Designing a minibinder for a Burkholderiales DNA nickase

The target is a DNA nickase from Burkholderiales: MATRNSSSSTAGRGRSSPKNEIIEMLKADHKKVKKAFKDFEKLDPQEDPEACQSLVEQTLAEIEVHAQLEEQIFYPAAREAIKEEELIDEAEVEHMTAKVLIEQLKGMSAEDEKFAATFKVLGEYIDHHVKEEENEMFKQMTRTGVDWDSVLIQMQEQRMALLEEKGLPPEGEAEEAGEAATSGSRSAASTARGMSRGAGEARPQASSRSRKSGSEKE

The starting binder is: SLSSKEAQELYEKLKEMAQELIDILIERALSNDDDKESTKEIREEMMKIRHKLFKAFKKELKKAKKS

Structure prediction before any mutation:
């Protein structure tokens, strides 16, 4: 009868590590962008320039969100975890180069003779960059000491802020992670720390209180 | 250990170099179009651009760290 609270323990065991969750988030972004480049191959800028323009504008915004998460949060953490820091340096130079292509595309319309060629060049550039991350960088983040739980939370929060800023829909949050039941658990832990500050005007540090607690009146 | 100004100058130098190399690549892509051999050549030129830019990055980073 009451034996069926077992669902809670089983759910807990299936969860991947925070580092693996971050990698899966980034890989999901990579897949979405790769699909967008494939979808562009099905369009003809001469027949439907508005569809081409819309697809490219959305794709560039998604790439910019993804790149900013990596530059601001993920790459600094990965640099601490990785043996060959040159992999991070190389990825950052590749981000700069991709941004040059993005800036050129933002200055074009789908009717420009260079539009399709420039977007295809960007797609080839990103495809190689993504493969280097997935095949090498992600596999070499083996040093300990990085607080991947904190990194994951920061990336989730910044992603939501960036998506809103760009006018893009929140991904998958209405179905599951939007309520962030696991983030709620982390918030509860943070609240426990905050409670000692807020509830306690009594801030007995163990060492400073050892004089007091150790000296009951005898 | 780069100052904010040194980092910005490094980025602008690399960005200008990337713009020039990419412009050439795009013009070549337009001229040669979509056959398989031209696509392979474009990918090979991209790899050369990647190598040139990363090499320039390392060289400029060394200079900045020495100052």
């Amino acid at each position: 009868m009451a034996t069926r609270n077992s669902s809670s323990s089983t759910a807990g065991r299936g969860r991947s590590s925070p580092k693996n969750e971050i990698i899966e988030m980034l890989k999901a972004d990579h897949k979405k962008v790769k699909k967008a480049f494939k979808d562009f191959e099905k369009l003809d800028p001469q027949e439907d320039p508005e569809a081409c323009q819309s697809l490219v504008e959305q794709t560039l915004a998604e790439i910019e969100v993804h790149a900013q998460l990596e530059e601001q949060i993920f790459y600094p953490a990965a640099r601490e975890a990785i043996k060959e820091e040159e992999l991070i340096d190389e990825a950052e130079v590749e981000h700069m180069t991709a941004k040059v292509l993005i800036e050129q595309l933002k200055g074009m319309s789908a009717e420009d003779e260079k539009f399709a060629a420039t977007f295809k060049v960007l797609g080839e550039y990103i495809d190689h960059h993504v493969k280097e991350e997935e095949n090498e960088m992600f596999k070499q983040m083996t040093r300990t000491g990085v607080d991947w739980d904190s990194v994951l939370i920061q990336m989730q929060e910044q992603r939501m802020a960036l998506l809103e800023e760009k006018g893009l829909p929140p991904e998958g949050e209405a179905e599951e992670a939007g309520e962030a039941a696991t983030s709620g658990s982390r918030s509860a832990a943070s609240t426990a720390r905050g409670m000692s500050r807020g509830a306690g005007e009594a801030r007995p540090q163990a060492s400073s209180r050892s004089r007091k607690s150790g000296s009951e009146k005898e | 250990s780069l100052s904010s100004k040194e980092a910005q100058e490094l980025y602008e130098k690399l960005k200008e170099m990337a713009q020039e190399l990419i412009d050439i690549l795009i013009e070549r892509a337009l001229s040669n179009d979509d056959d398989k051999e031209s696509t392979k050549e474009i990918r090979e030129e991209m790899m050369k651009i990647r190598h040139k830019l990363f090499k320039a990055f390392k060289k400029e980073l060394k200079k900045a760290k020495k100052s």

Every structure and binding outcome here is computed rather than measured.

Does the binder swap R43S increase predicted binding, decrease it or leave it unchanged?

Result: It decreases. Arg43, on the binder's second helix, forms a salt bridge with target Glu124. Serine trades this for a hydrogen bond to target His128, apparently a poor exchange in this starting design. Arg43 stays.

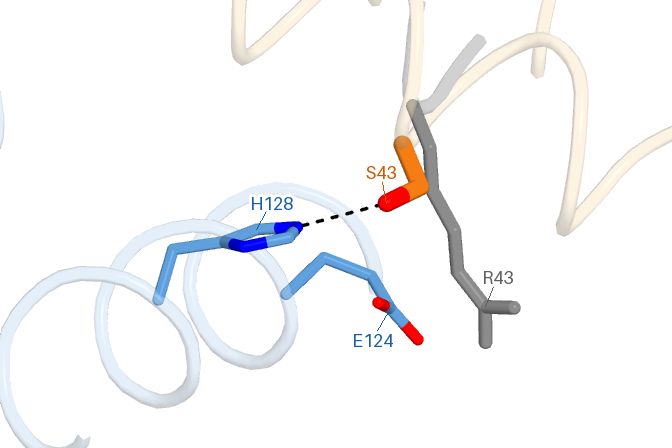
R43S near target Glu124 and His128, with the old side chain gray, the new one orange and target residues blue. These views use one predicted model apiece and draw its polar contacts as dashes; the text goes by what most predictions agree on, which may be fewer bonds.

Is F54W likely to strengthen predicted binding?

Result: No, it is probably neutral. Second-helix Phe54 rests against target Glu86, Asp89 and Glu90. Tryptophan keeps those contacts, reaches target Val93 and hydrogen-bonds to Glu90. This acidic patch seems to accept either ring, and the swap is set aside.

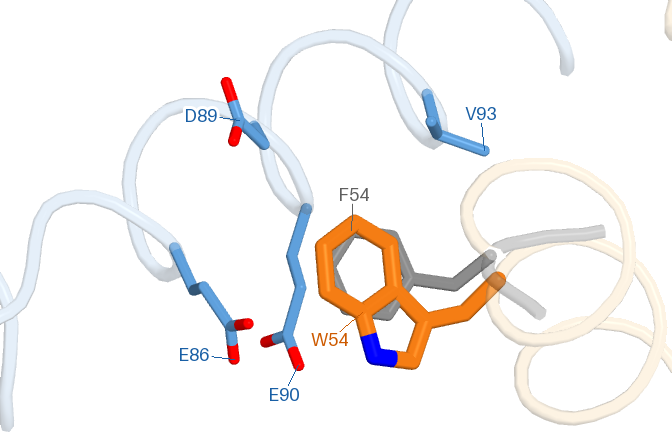
F54W beside target Glu86, Asp89, Glu90 and Val93.

What is the modelled binding outcome of L30I?

Result: A reduction. Leu30, on the binder's first helix, touches target Lys114 and Ala117, while isoleucine reaches only Lys114. Branching next to the backbone may suit this helical position poorly. Leu30 stays.

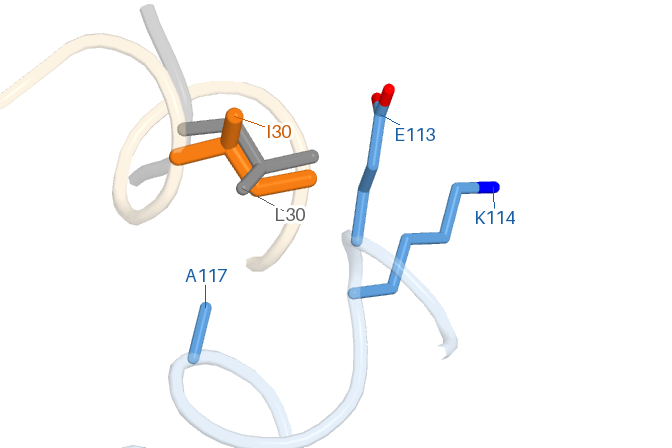
L30I beside target Glu113, Lys114 and Ala117.

Does the L14Y design retain less predicted affinity than the best design so far?

Result: No, about the same. First-helix Leu14 touches target Met96. Tyrosine adds hydrogen bonds to target Thr97 and the Val93 backbone, but other contacts shift, and binder Leu53 loses Thr97. The gains and losses may cancel, and Leu14 stays.

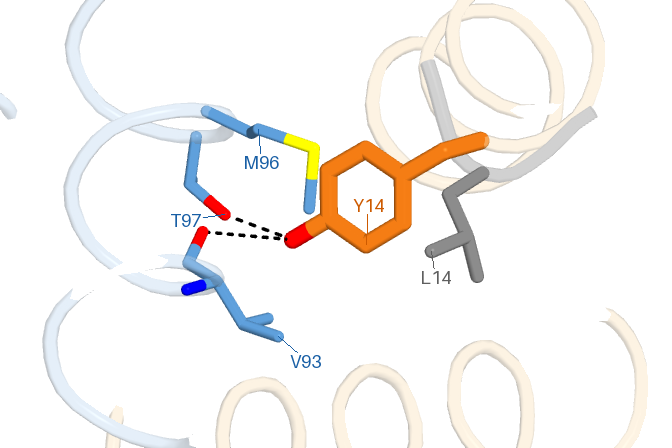
L14Y with target Val93, Met96 and Thr97.

How does a design with K15R, L30M and L53Y stack up against the best so far on predicted binding?

Result: Far behind. First-helix Lys15 forms a salt bridge with target Glu103, whereas arginine only grazes target Met96. Binder Met30 adds contact with target Glu113. On the second helix, Tyr53 meets target Val93 and hydrogen-bonds to Thr97, where leucine simply packed. The lost charge pair may matter, but no swap is isolated. All are dropped.

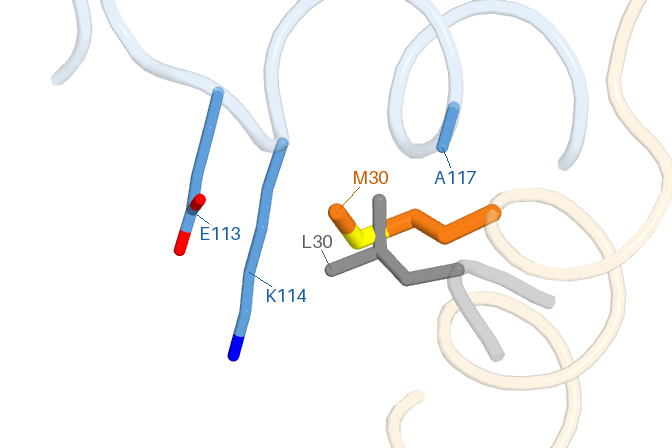
L30M with target Glu113, Lys114 and Ala117.

With M47L, L53I and F54W together, is computed binding increased, decreased or unchanged?

Result: Essentially unchanged. On the second helix, Leu47 touches target His128 as methionine did, and Trp54 adds target Val93. Ile53 only brushes target Thr97, on which leucine rested. The starting design remains the best so far.

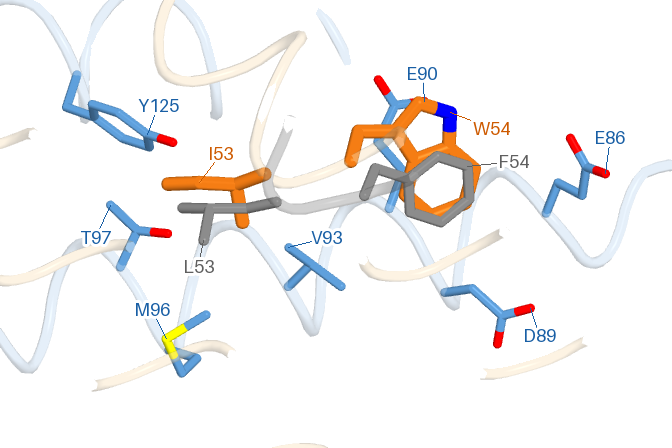
F54W and L53I with target residues including Glu86, Asp89, Glu90, Val93 and Thr97.

Is I22L expected to strengthen binding?

Result: Yes, likely. At first-helix position 22, both side chains nestle against target Thr97, Val100 and Leu101. Elsewhere, binder Ile26 gains target Val121, and binder Arg43 adds packing against its partner Glu124. Leucine's shape may seat the helix better on this largely nonpolar patch. This becomes the best design so far.

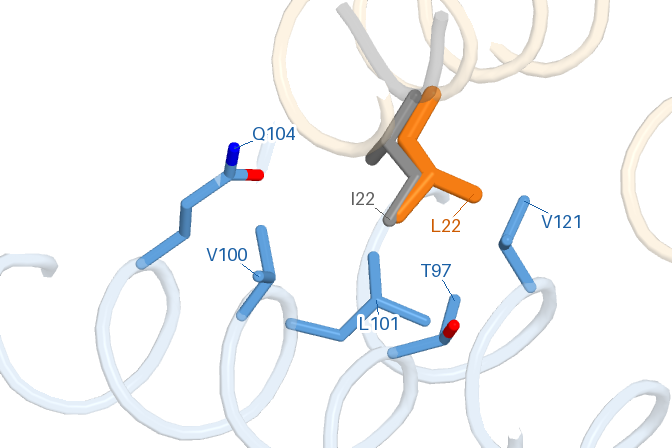
I22L among target Thr97, Val100, Leu101, Gln104 and Val121.

Does adding I26S, F54R and F57W leave the design with less predicted affinity?

Result: Yes, far less. Before the swaps, binder Ile26 covers target Thr118 and Val121, binder Phe54 lies on the acidic patch, and second-helix Phe57 meets target Asp89 and Val93. The variant cannot be placed reliably, so its contacts are unknown. Disturbed packing on both helices is a plausible cause. The swaps are dropped.

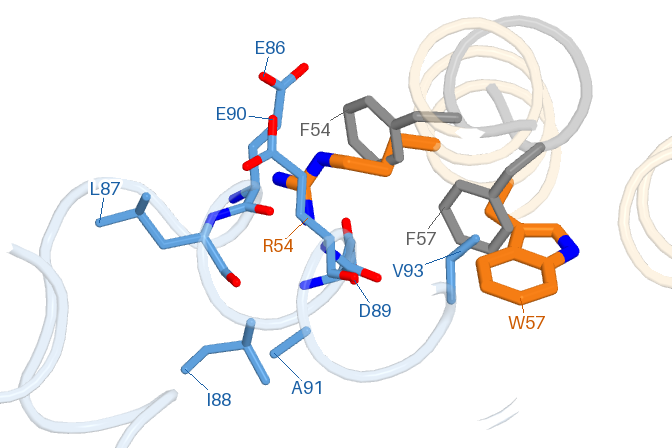
F54R and F57W laid onto the earlier design's pose, near target Glu86, Asp89, Glu90 and Val93.

What is the predicted binding outcome of N32M, M46I and F54W?

Result: An improvement. Binder loop position 32 makes no lasting target contact before or after. Second-helix Ile46 keeps methionine's contacts with target Glu124 and Tyr125 but gives up Val121, while Trp54 covers the same acidic residues as phenylalanine. Binder Ile42 now meets target Lys120 and Glu124, and binder Arg50 gains packing against target Glu94. The second helix may sit better, though no single swap can take the credit. All three join I22L in the best design so far.

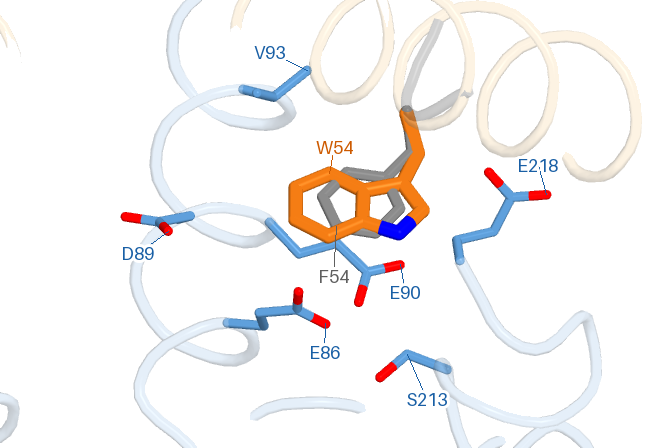
F54W near target Glu86, Asp89, Glu90 and Val93, with the old binder laid onto the new pose.

In this updated design, does R43S increase modelled binding, decrease it or leave it unchanged?

Result: It is about unchanged. Serine again trades the salt bridge with target Glu124 for a hydrogen bond to target His128, which binder Ile46 now also touches. The surrounding packing may make the salt bridge less important than it was at the start. Arg43 stays.

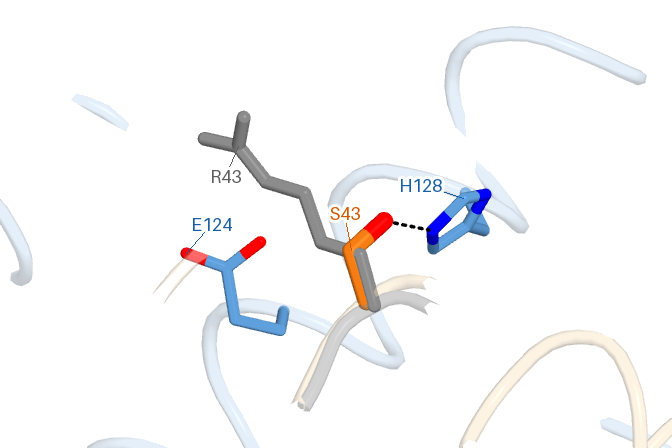
R43S with target Glu124 and His128.

Is M47S likely to strengthen computed binding?

Result: No, it is probably neutral. Binder Met47 leans on target His128, while the short serine makes no consistent contact. That packing seems to contribute little. The swap is not kept.

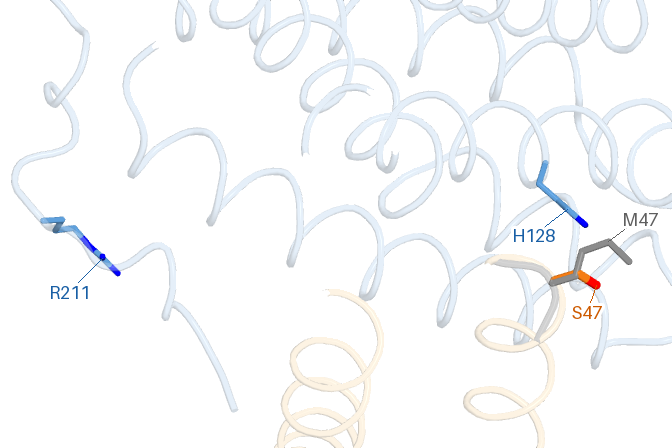
M47S with target His128 and Arg211.

What is the expected binding outcome of Q19N, D23N and F57Y?

Result: No meaningful shift. On the first helix, Asn19 keeps glutamine's contact with target Val100 and adds a hydrogen bond to target Gln104. Binder Asn23 bonds to Gln104 as aspartate did, suggesting the charge is dispensable. Binder Tyr57 preserves the ring contacts with target Asp89 and Val93. None is carried forward.

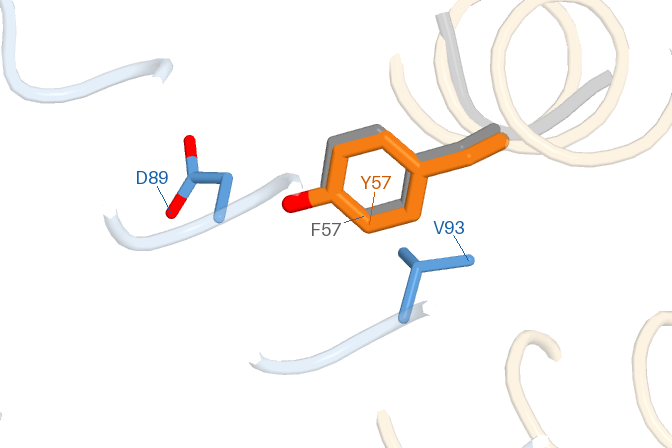
F57Y beside target Asp89 and Val93.

Does the I42L design hold less modelled affinity than the best design so far?

Result: No, about the same. Second-helix Ile42 touches target Lys120 and Glu124, while leucine keeps only Lys120. Binder Thr39 also loses its hydrogen bond to that lysine. Neither lost contact appears essential, and Ile42 stays.

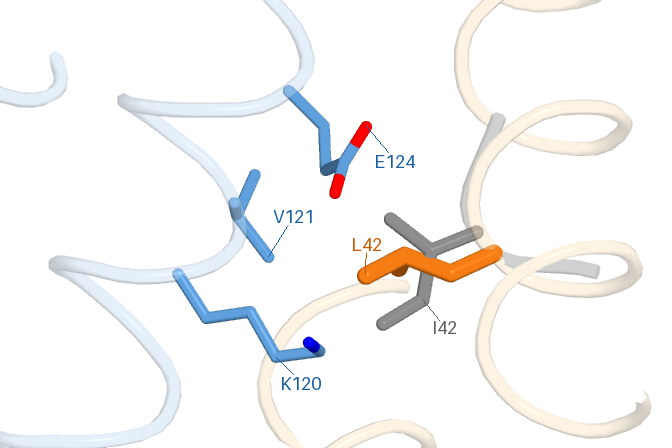
I42L near target Lys120, Val121 and Glu124.

How does I46F compare with the best design so far on predicted binding?

Result: Far behind. Phenylalanine keeps isoleucine's contacts with target Glu124 and Tyr125 and adds His128, while binder Arg50 gains a salt bridge to target Glu132. Binder Thr39 and Ile42 lose their respective bond to target Lys120 and contact with Glu124, but similar losses were harmless with I42L. The contacts therefore do not explain the drop, although the rigid ring may be too bulky here. Ile46 stays.

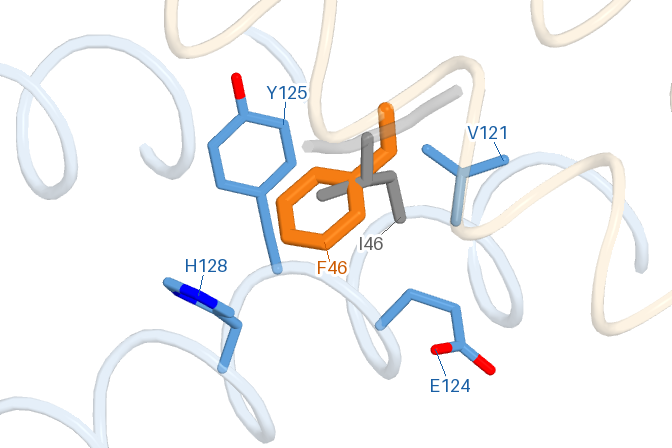
I46F among target Val121, Glu124, Tyr125 and His128.

With E27D, L30A and I42L, is predicted binding increased, decreased or unchanged?

Result: Roughly unchanged. First-helix Asp27 is shorter than glutamate but keeps the salt bridge to target Lys114. Binder Ala30 only skims target Lys114 and Ala117, and binder Leu42 exchanges target Glu124 for Val121. Tolerance of alanine suggests that isoleucine's trouble at position 30 was shape more than lost contact. The swaps are set aside.

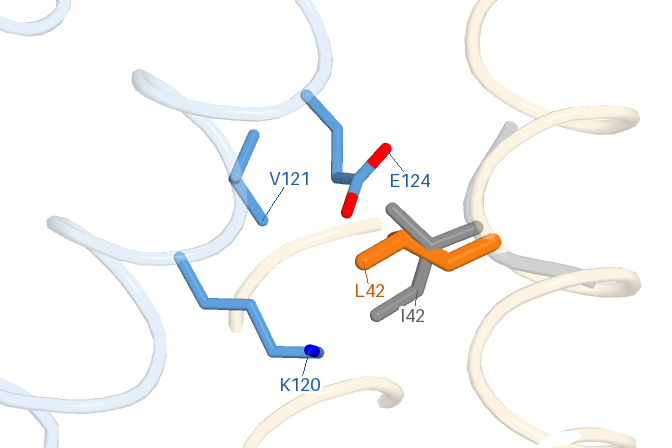
I42L with target Lys120, Val121 and Glu124.

Are L22T, E27W and R50Y together expected to strengthen binding?

Result: No, they are predicted to weaken it greatly. Binder Leu22 had packed against target Val100 and Leu101, and binder Glu27 had paired with target Lys114. Second-helix Arg50 had formed salt bridges with target Glu90 and Glu94, rested on Tyr125 and hydrogen-bonded to His128. No dependable pose emerges for the variant. Removing both charges while making a nonpolar contact polar could explain this, but the effects cannot be separated. All are dropped.

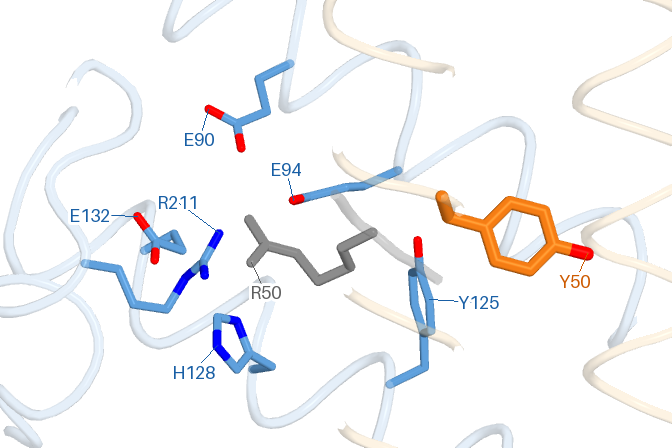
R50Y laid onto the earlier design's pose, near target Glu90, Glu94, Tyr125 and His128.

What is the computed binding outcome of L30A, M47S and H51R?

Result: No meaningful shift. The smaller binder residues make only glancing contacts, Ala30 around target Lys114 and Ala117, and Ser47 with target His128. Second-helix position 51 has no stable target partner as histidine or arginine. These positions look peripheral, and the best design so far stands.

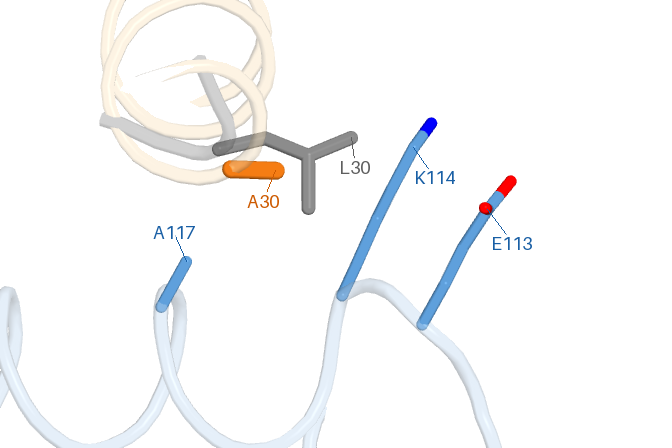
L30A near target Glu113, Lys114 and Ala117.

Does a design with T39K, H51R and K55N retain less predicted affinity than the best so far?

Result: No, about the same. Second-helix Thr39 touches and hydrogen-bonds to target Lys120. Lysine instead forms a salt bridge with target Glu41, perhaps an even trade. Binder positions 51 and 55 make no persistent target contact either way. None of the swaps is kept.

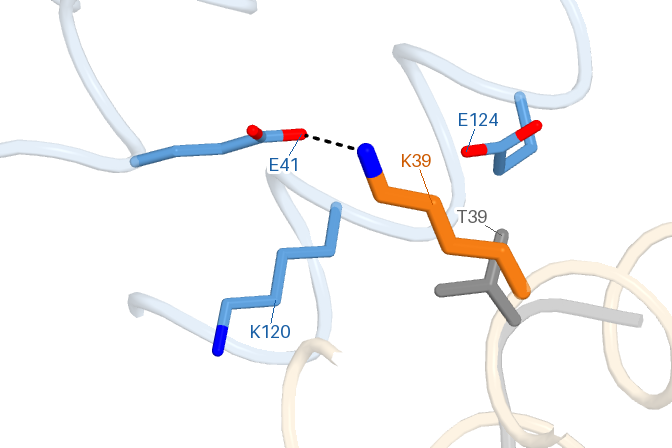
T39K with target Glu41, Lys120 and Glu124.

The best design overall carries I22L, N32M, M46I and F54W. It is predicted to bind far better than the start, with a confidently modelled interface. Its sequence is: SLSSKEAQELYEKLKEMAQELLDILIERALSMDDDKESTKEIREEIMKIRHKLWKAFKKELKKAKKS

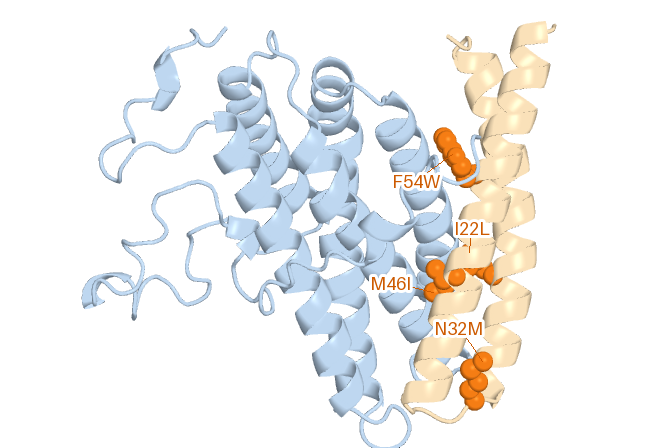
The final complex, with the target pale blue, the binder pale orange and the side chains changed by I22L, N32M, M46I and F54W as orange spheres.

The predictions favor a binder that lays nonpolar side chains along the target's helices and meets the neighboring charges with opposite ones. On the binder's first helix, leucine is preferred to isoleucine at position 22, against target Val100 and Leu101, the only gain traced to a single swap. Binder Leu25 and Ile26 extend that packing to target Val121 and Thr118, and an acidic residue at 27 pairs with target Lys114.

On the second helix, the favored design puts a medium-sized aliphatic side chain at 46 against target Glu124 and Tyr125, and arginine at 50 against target Glu90, Glu94 and His128. Aromatic rings at binder 54 and 57 cover the target surface from Glu86 to Val93. The case for positions 26, 27, 50 and 57, and for needing a ring at 54, rests on contacts and combined swaps. Binder positions 39, 42, 47, 51 and 55 appear more forgiving, as does 43 in the improved design.

The predictions argue against phenylalanine at binder position 46, isoleucine at 30, and replacing several central packing or charged residues at once. They also give no reason to chase extra hydrogen bonds, since those added by Tyr14, Asn19 and Trp54 come with no clear gain.